Student: Which surface of this Turicibacter helix-turn-helix DNA-binding protein does the antibody Fv cover?

Target: MNGIGSKIRVERNKHGWTQVELANKMNLSKQTINNWEHGRRIPDIQTLKELSNLFNVSLEYLVGESSPAVPENHLVNTVNKIKDTFGDDAVVLFKDISDFDEEDFEKLKTLVELVKNQKK

Starting binder: VH: EVQLVESGGGLVQPGGSLRLSCAASGFTISSGRMHWVRQAPGKGLEWVARIDPRKGEIRYADSVKGRFTISADTSKNTAYLQMNSLRAEDTAVYYCAREKLLEGVLTGHLEYWGQGTLVTVSS VL: DIQMTQSPSSLSASVGDRVTITCRASQDLDDDDDNDVAWYQQKPGKAPKLLIYWTLNLQSGVPSRFSGSGSGTDFTLTISSLQPEDFATYYCQQSNKNPSTFGQGTKVEIK

A model of the two together, with the target as the first chain:
């Protein structure tokens, strides 16, 4: 909830838009955008869907606690390439990795580096 | 680990000069904006200056404009504050700070601070 | 320049109390698309620590008992249940209108 306004402001700035420009794209007033960004109002779900499409981000990102800690397009494209190349094996691997604790993940990083270095 | 370490503070006579340094580690100073903020003994915080090393954009508080110069040496990952024509009212602890970035967007708010360096301007 | 005026200048409260500090800007901050308020905590002999950025967002590692709110000219920092480690001086800041300016500070004493 508290993060919606800051996410709108971040995404607007990434596109280089003023509040007036975003308002025009949404057919709304500048004051409406300002109210969202300063937490005075929360956009309704339909408006959030429009914002998500306009910003090219997920609705979950706009409304939720989730963060695209990595550039979203790059990560999603990488995952899709792995899935397209390796099929169901990639899905099983990703599910297994999702259950790792920190110690397991450090071991995985070490193994990945070993494999990379052997190709040299 | 992000660290900011100020140095160069000390005792100086009115009209004198000092150069403060802010050595940064754990991040590249060209990635955002660096600030100087000062605090006179027993007083509140006063913003002094900022620099965006990428754009070369610089801003000063009116109280120091024309006397202080902020700069950055990206090869040394260090910001500087050259203070000339010092006055008694410049006596303060000087902090350097790094502006918070939120997904690459400058926030205007100071996330990391150094320990401060004391500048005393006295006869 | 935008003056940021904090209230109260000091307060004394007990552990567990709800504490509210206000900050008033001399100009409506909504006039600038990107101007906003931060809150900082400073303990004696230490550098300030960012608590709240962009009026309402909790900085990473800051306890959830801290919250921010406000708009226009009036902004608030709230500590929902005061703890012994919260005695400090608190500052607000407006950040994008040159020059950036801080409030004069609010000293919180634990009784």
């Amino acid at each position: 909830m508290n993060g919606i306004g800051s996410k709108i402001r971040v995404e607007r700035n990434k596109h280089g838009w003023t509040q007036v420009e975003l308002a025009n794209k949404m057919n709304l007033s500048k004051q409406t955008i300002n109210n969202w960004e300063h937490g005075r109002r929360i956009p309704d779900i339909q408006t959030l869907k429009e914002l998500s499409n306009l910003f090219n981000v997920s609705l979950e990102y706009l409304v939720g606690e989730s963060s695209p800690a990595v550039p979203e397009n790059h990560l999603v494209n990488t995952v899709n390439k792995i899935k397209d190349t390796f099929g169901d094996d990639a899905v099983v691997l990703f599910k297994d990795i999702s259950d790792f604790d920190e110690e397991d993940f450090e071991k995985l990083k070490t193994l990945v580096e070993l494999v990379k270095n052997q190709k040299k | 680990e992000v660290q900011l370490v100020e140095s160069g503070g000390g005792l100086v006579q009115p009209g004198g000069s000092l150069r403060l340094s802010c050595a940064a580690s754990g991040f590249t100073i060209s990635s955002g904006r660096m600030h100087w903020v000062r605090q006179a003994p027993g007083k509140g915080l006063e913003w002094v200056a900022r620099i965006d090393p990428r754009k070369g954009e610089i801003r000063y508080a009116d109280s120091v404009k024309g006397r202080f110069t902020i700069s950055a040496d990206t090869s040394k990952n260090t910001a500087y504050l050259q203070m000339n024509s010092l006055r008694a009212e410049d006596t303060a602890v000087y902090y350097c700070a790094r502006e918070k970035l939120l997904e690459g967007v400058l926030t205007g708010h100071l996330e990391y601070w150094g320990q401060g360096t004391l500048v005393t301007v006295s006869s | 320049d935008i003056q940021m005026t904090q209230s109260p200048s000091s307060l004394s409260a007990s552990v567990g109390d709800r504490v509210t500090i206000t900050c008033r800007a001399s100009q409506d901050l909504d006039d600038d698309d990107d101007n906003d308020v931060a809150w900082y905590q400073q303990k004696p002999g230490k550098a300030p620590k960012l608590l709240i950025y962009w009026t309402l967002n909790l900085q990473s590692g800051v306890p959830s008992r801290f919250s921010g709110s406000g708009s226009g000219t009036d902004f608030t920092l709230t500590i929902s249940s005061l703890q012994p480690e919260d005695f400090a001086t608190y500052y607000c800041q407006q950040s994008n209108k040159n020059p950036s300016t801080f409030g004069q500070g609010t000293k919180v004493e634990i009784k």

Tutor: A mostly helical face, numbering each chain sequentially. Heavy-chain CDR-H3 covers target Val10, while acidic light-chain CDR-L1 meets target Arg9, Arg12, Lys30 and Arg40. Light-chain CDR-L2 lies over target Ser6 and His38. All structures and outcomes here come from computation, not experiment.

Student: Are heavy-chain Leu102 to Lys and light-chain Asp30 to Glu and Asp36 to Gly worth making?

Tutor: Probably not; binding is predicted to fall sharply. Leu102 rests on target Val10, while Asp30 and Asp36 form salt bridges with target Arg40 and Arg9. Glycine cannot pair with arginine, but the mutant has no reliable pose, so the cause is uncertain.

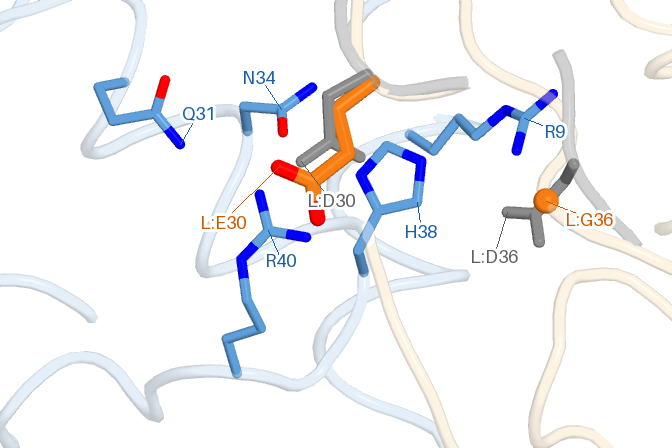
Light-chain Asp30 to Glu and Asp36 to Gly near target Arg9 and Arg40, with old side chains gray, new ones orange and target residues blue. These views use one predicted model apiece and draw its polar contacts as dashes; a bond that most other predictions lack is treated as absent in the text.

Student: Would light-chain Asp33 to Glu, Leu56 to Val and Pro99 to Ser make a stronger or weaker candidate?

Tutor: Stronger, by prediction, so all three are kept. Glu33 trades a salt bridge with target Lys30 for one with Arg12, which light-chain Asp34 releases. Val56 keeps target His38 but leaves Asn2, and position 99, in CDR-L3, makes no steady contact. No substitution can claim sole credit.

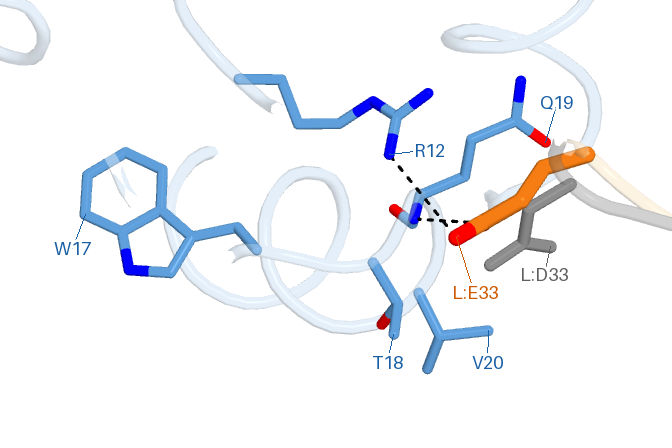
Light-chain Asp33 to Glu beside target Arg12, Thr18 and Gln19.

Student: True or false: heavy-chain Arg98 to Asn with Leu102 to Gln would outperform the best design so far.

Tutor: False, a tie is predicted, so neither stays. Asn98 loses a hydrogen bond to the backbone of target Asp84, and polar Gln102 only grazes Val10. Heavy-chain Glu103 switches from target Lys14 to Lys7 for its salt bridge.

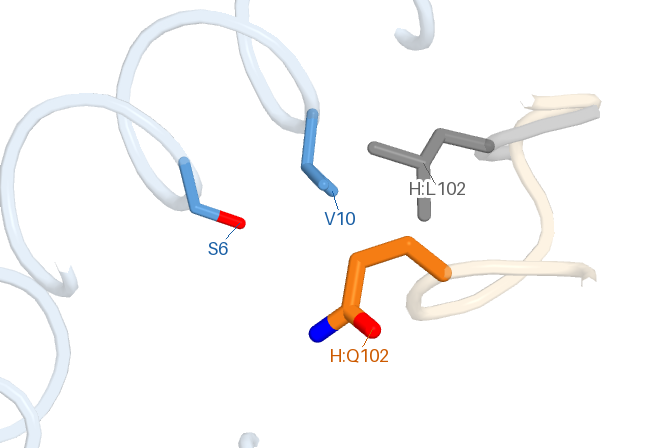
Heavy-chain Leu102 to Gln near target Ser6 and Val10.

Student: Is light-chain Glu33 to Asp with Val56 to Asp worthwhile?

Tutor: Not for binding; no change is expected, and we keep neither. Asp33 returns to target Lys30 while light-chain Asp34 reclaims Arg12, so the acids seem able to share the work. Asp56 leaves target His38 for Met1.

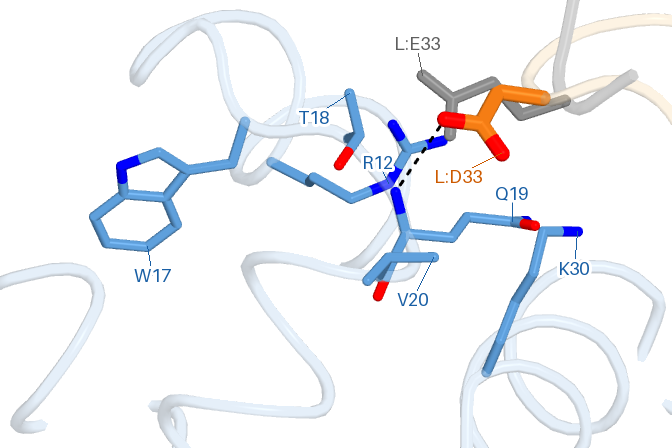
Light-chain Glu33 to Asp near target Arg12, Gln19 and Lys30.

Student: Stronger or weaker with heavy-chain Arg54 to Thr and light-chain Asp30 to Gly and Asn57 to Gly?

Tutor: Weaker, the model suggests. Arg54, in CDR-H2, pairs with target Asp88, and Asp30 with target Arg40 while hydrogen bonding to Asn34. Asn57 only brushes the target. Removing those charges may hurt, but no trustworthy pose emerges to confirm it.

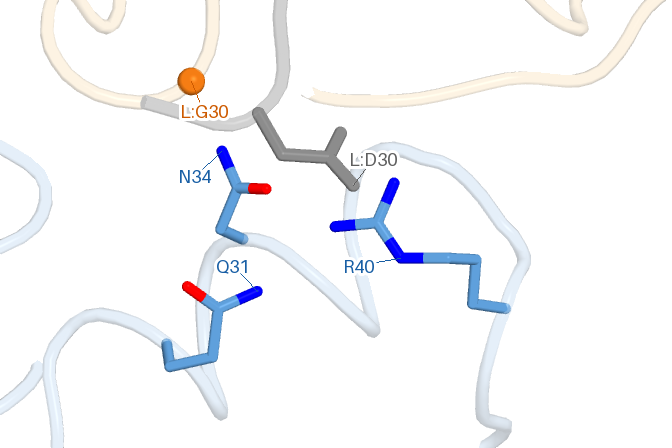
Light-chain Asp30 to Gly near target Asn34 and Arg40.

Student: True or false: light-chain Glu33 to Asp with Asn57 to Tyr would beat the best design so far.

Tutor: True, it is predicted to, and both carry forward. The pose shifts, and Tyr57 lies against target Gly5 and Ser6, hydrogen bonding to the backbone of Ser6 and Glu37. A broad ring with a hydroxyl plausibly suits this exposed backbone. Asp33 now bridges both target Arg12 and Lys30, and light-chain Asp34 pairs with Arg9 and Arg12, though light-chain Asp30 loses Arg40.

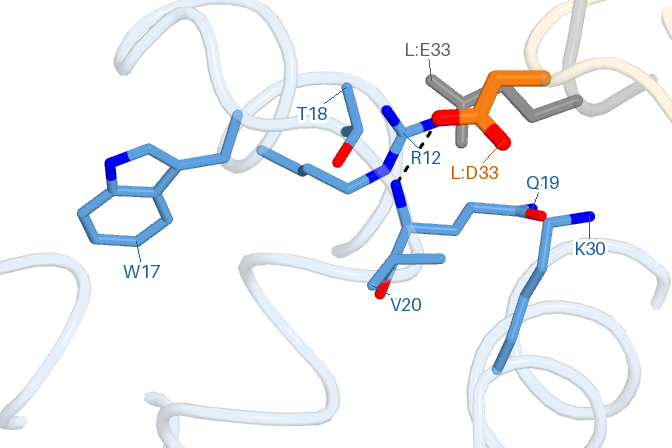
Light-chain Glu33 to Asp beside target Arg12, Thr18, Gln19 and Lys30.

Student: Are light-chain Asp30 to Glu, Asp34 to Arg and Tyr57 to Arg worth trying?

Tutor: Probably not; a large drop in binding is predicted. Glu30 reaches target Arg40, and Arg57 still bonds to target backbone. But Arg34 forfeits the salt bridges to target Arg9 and Arg12, and presumably repels them. Light-chain Asp33 also loses target Lys30.

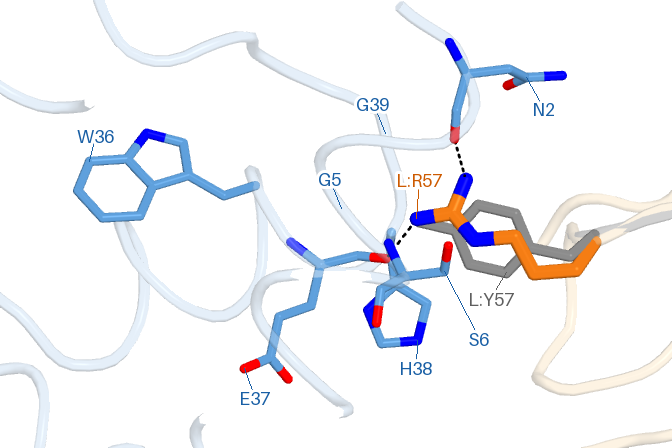
Light-chain Tyr57 to Arg near target Asn2, Ser6 and Glu37.

Student: Would heavy-chain Leu101 to Thr with Gly104 to Gln be stronger or weaker?

Tutor: Stronger in the model, so both are adopted. Neither CDR-H3 position touches the target steadily before or after, so contacts don't explain the gain.

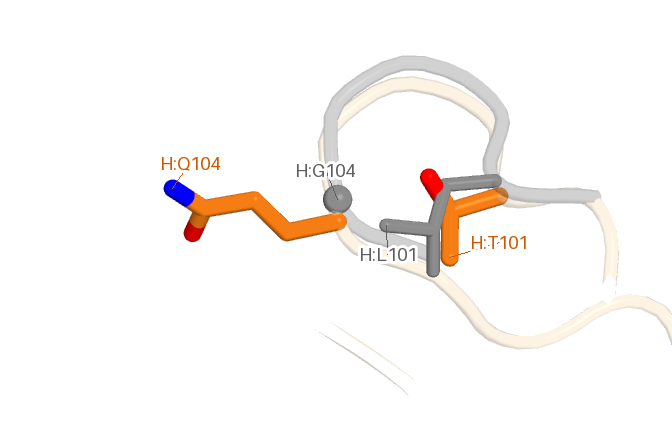
Heavy-chain Leu101 to Thr and Gly104 to Gln, with no target residue close enough to draw.

Student: True or false: light-chain Val56 to Asn with Tyr57 to Thr would do better.

Tutor: False, it is predicted to do far worse. Asn56 hardly reaches target His38, and Thr57, probably too short, loses tyrosine's hold on target Ser6 and Glu37. Light-chain Asp33 also lets go of target Arg12.

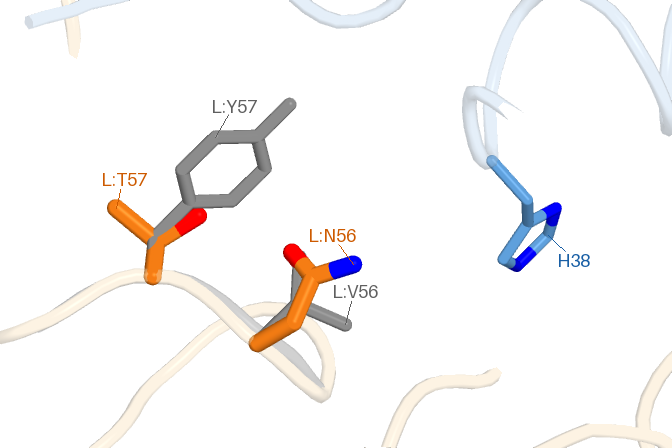
Light-chain Val56 to Asn and Tyr57 to Thr near target His38.

Student: What about heavy-chain Leu102 to Val and Glu103 to Gln, with light-chain Ser95 to Gly? Worth it?

Tutor: Probably, yes. A gain in binding is predicted, and all three join the best design so far. Val102 still sits on target Val10. Neutral Gln103 keeps Val10 too, exchanging target Pro68 for packing and a hydrogen bond with Tyr61. That is a plausible benefit, though it isn't isolated. Position 95 has no steady contact either way.

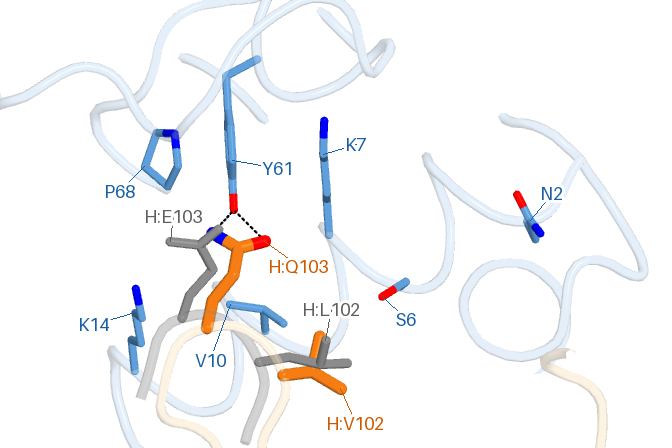
Heavy-chain Glu103 to Gln and Leu102 to Val near target Val10, Tyr61 and Pro68.

Student: Stronger or weaker with light-chain Asp34 to Glu, Val56 to Asn and Tyr57 to His?

Tutor: Much weaker, by prediction. Glu34 keeps its charge yet loses target Arg9 and Arg12. His57 touches target Asn2 and Ser6 but lacks tyrosine's backbone hydrogen bonds. Asn56 forms new ones with target Asn2 and His38, apparently too little to compensate.

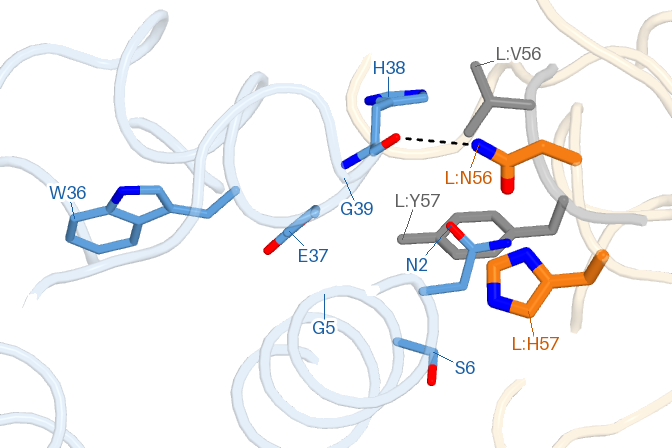
Light-chain Tyr57 to His and Val56 to Asn near target Ser6, Glu37 and His38.

Student: True or false: light-chain Asp31 to Asn, Asp33 to Glu and Leu58 to Ile would come out ahead.

Tutor: False, the two are expected to tie, so the design stays as it is. Glu33 drops target Lys30 but holds Arg12, Thr18 and the Gln19 backbone. Positions 31 and 58 have no lasting target contact before or after.

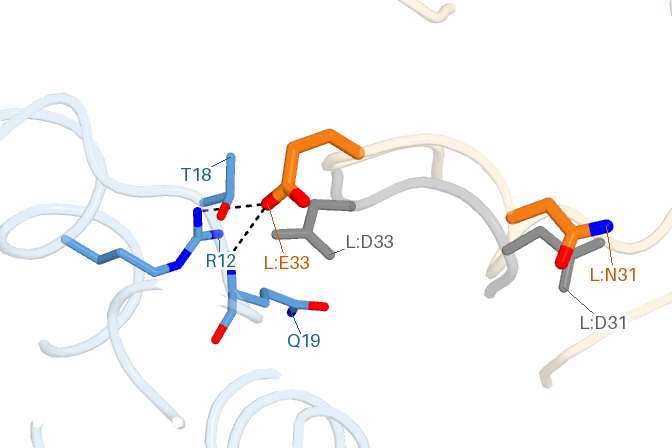
Light-chain Asp33 to Glu and Asp31 to Asn, with target Arg12, Thr18 and Gln19.

Student: Is light-chain Asp34 to Glu with Val56 to Leu worth making?

Tutor: Probably not; predicted binding falls steeply. Leu56 preserves the contact with target His38, whereas Glu34 again loses both arginine salt bridges and merely skims Arg9 and Asn13. That points to position 34, where an extra methylene seems to misplace the carboxylate.

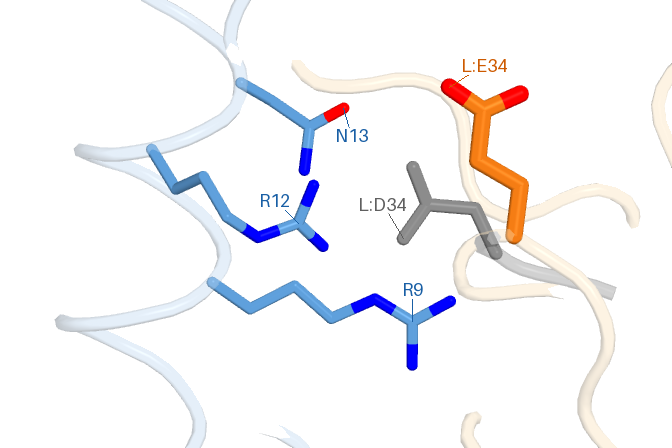
Light-chain Asp34 to Glu near target Arg9, Arg12 and Asn13.

Student: Would heavy-chain Val102 to Leu with light-chain Asp31 to Asn and Asp33 to Glu be stronger or weaker?

Tutor: Neither; it is predicted to be equivalent and isn't adopted. Leucine covers target Val10 as valine does, and Asn31 makes no steady contact. Glu33 again gives up target Lys30, while heavy-chain Gln103 picks up target Lys14.

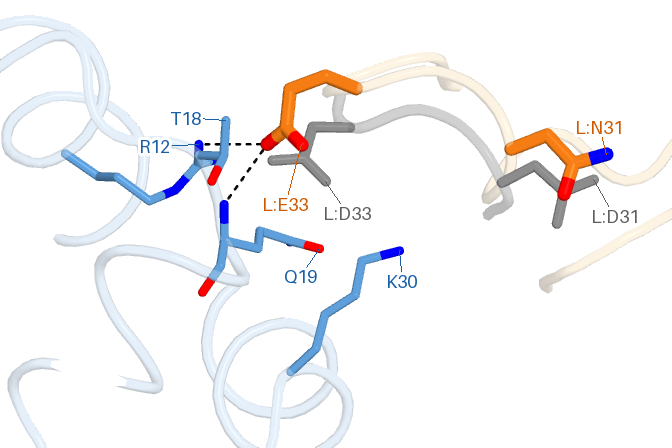
Light-chain Asp33 to Glu and Asp31 to Asn, with target Arg12, Gln19 and Lys30.

Student: Which design is best overall?

Tutor: The one with heavy-chain Thr101, Val102, Gln103 and Gln104 and light-chain Val56, Tyr57, Gly95 and Ser99. It has a confidently modelled interface and is predicted to bind far better than the start.

Final binder: VH: EVQLVESGGGLVQPGGSLRLSCAASGFTISSGRMHWVRQAPGKGLEWVARIDPRKGEIRYADSVKGRFTISADTSKNTAYLQMNSLRAEDTAVYYCAREKTVQQVLTGHLEYWGQGTLVTVSS VL: DIQMTQSPSSLSASVGDRVTITCRASQDLDDDDDNDVAWYQQKPGKAPKLLIYWTVYLQSGVPSRFSGSGSGTDFTLTISSLQPEDFATYYCQQGNKNSSTFGQGTKVEIK

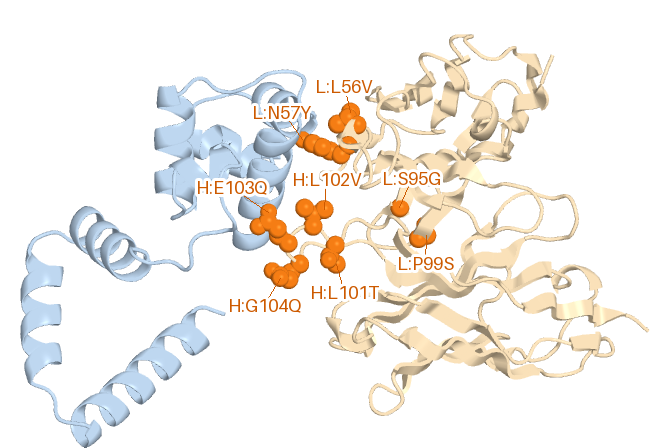
The final complex, with the target pale blue, the binder pale orange and side chains that differ from the start as orange spheres.

Student: So what does this target want from a binder?

Tutor: The predictions favor acids facing its Arg9, Arg12 and Lys30: aspartate specifically at light-chain 34, either acid at 33, and Asp36 retained beside Arg9. They favor light-chain Tyr57 against target Ser6 and the Glu37 backbone, with light-chain Val56 on His38, though that position is more forgiving.

Target Val10 is covered by valine or leucine at heavy-chain 102, alongside heavy-chain Val105 and light-chain Trp54, both never varied. Heavy-chain Gln103 adds a bond to target Tyr61.

Although these substitutions always come in combination, the predictions argue against lengthening or reversing the charge of light-chain Asp34, replacing Tyr57 with threonine, histidine or arginine, or putting glycine in place of light-chain Asp30 or Asp36.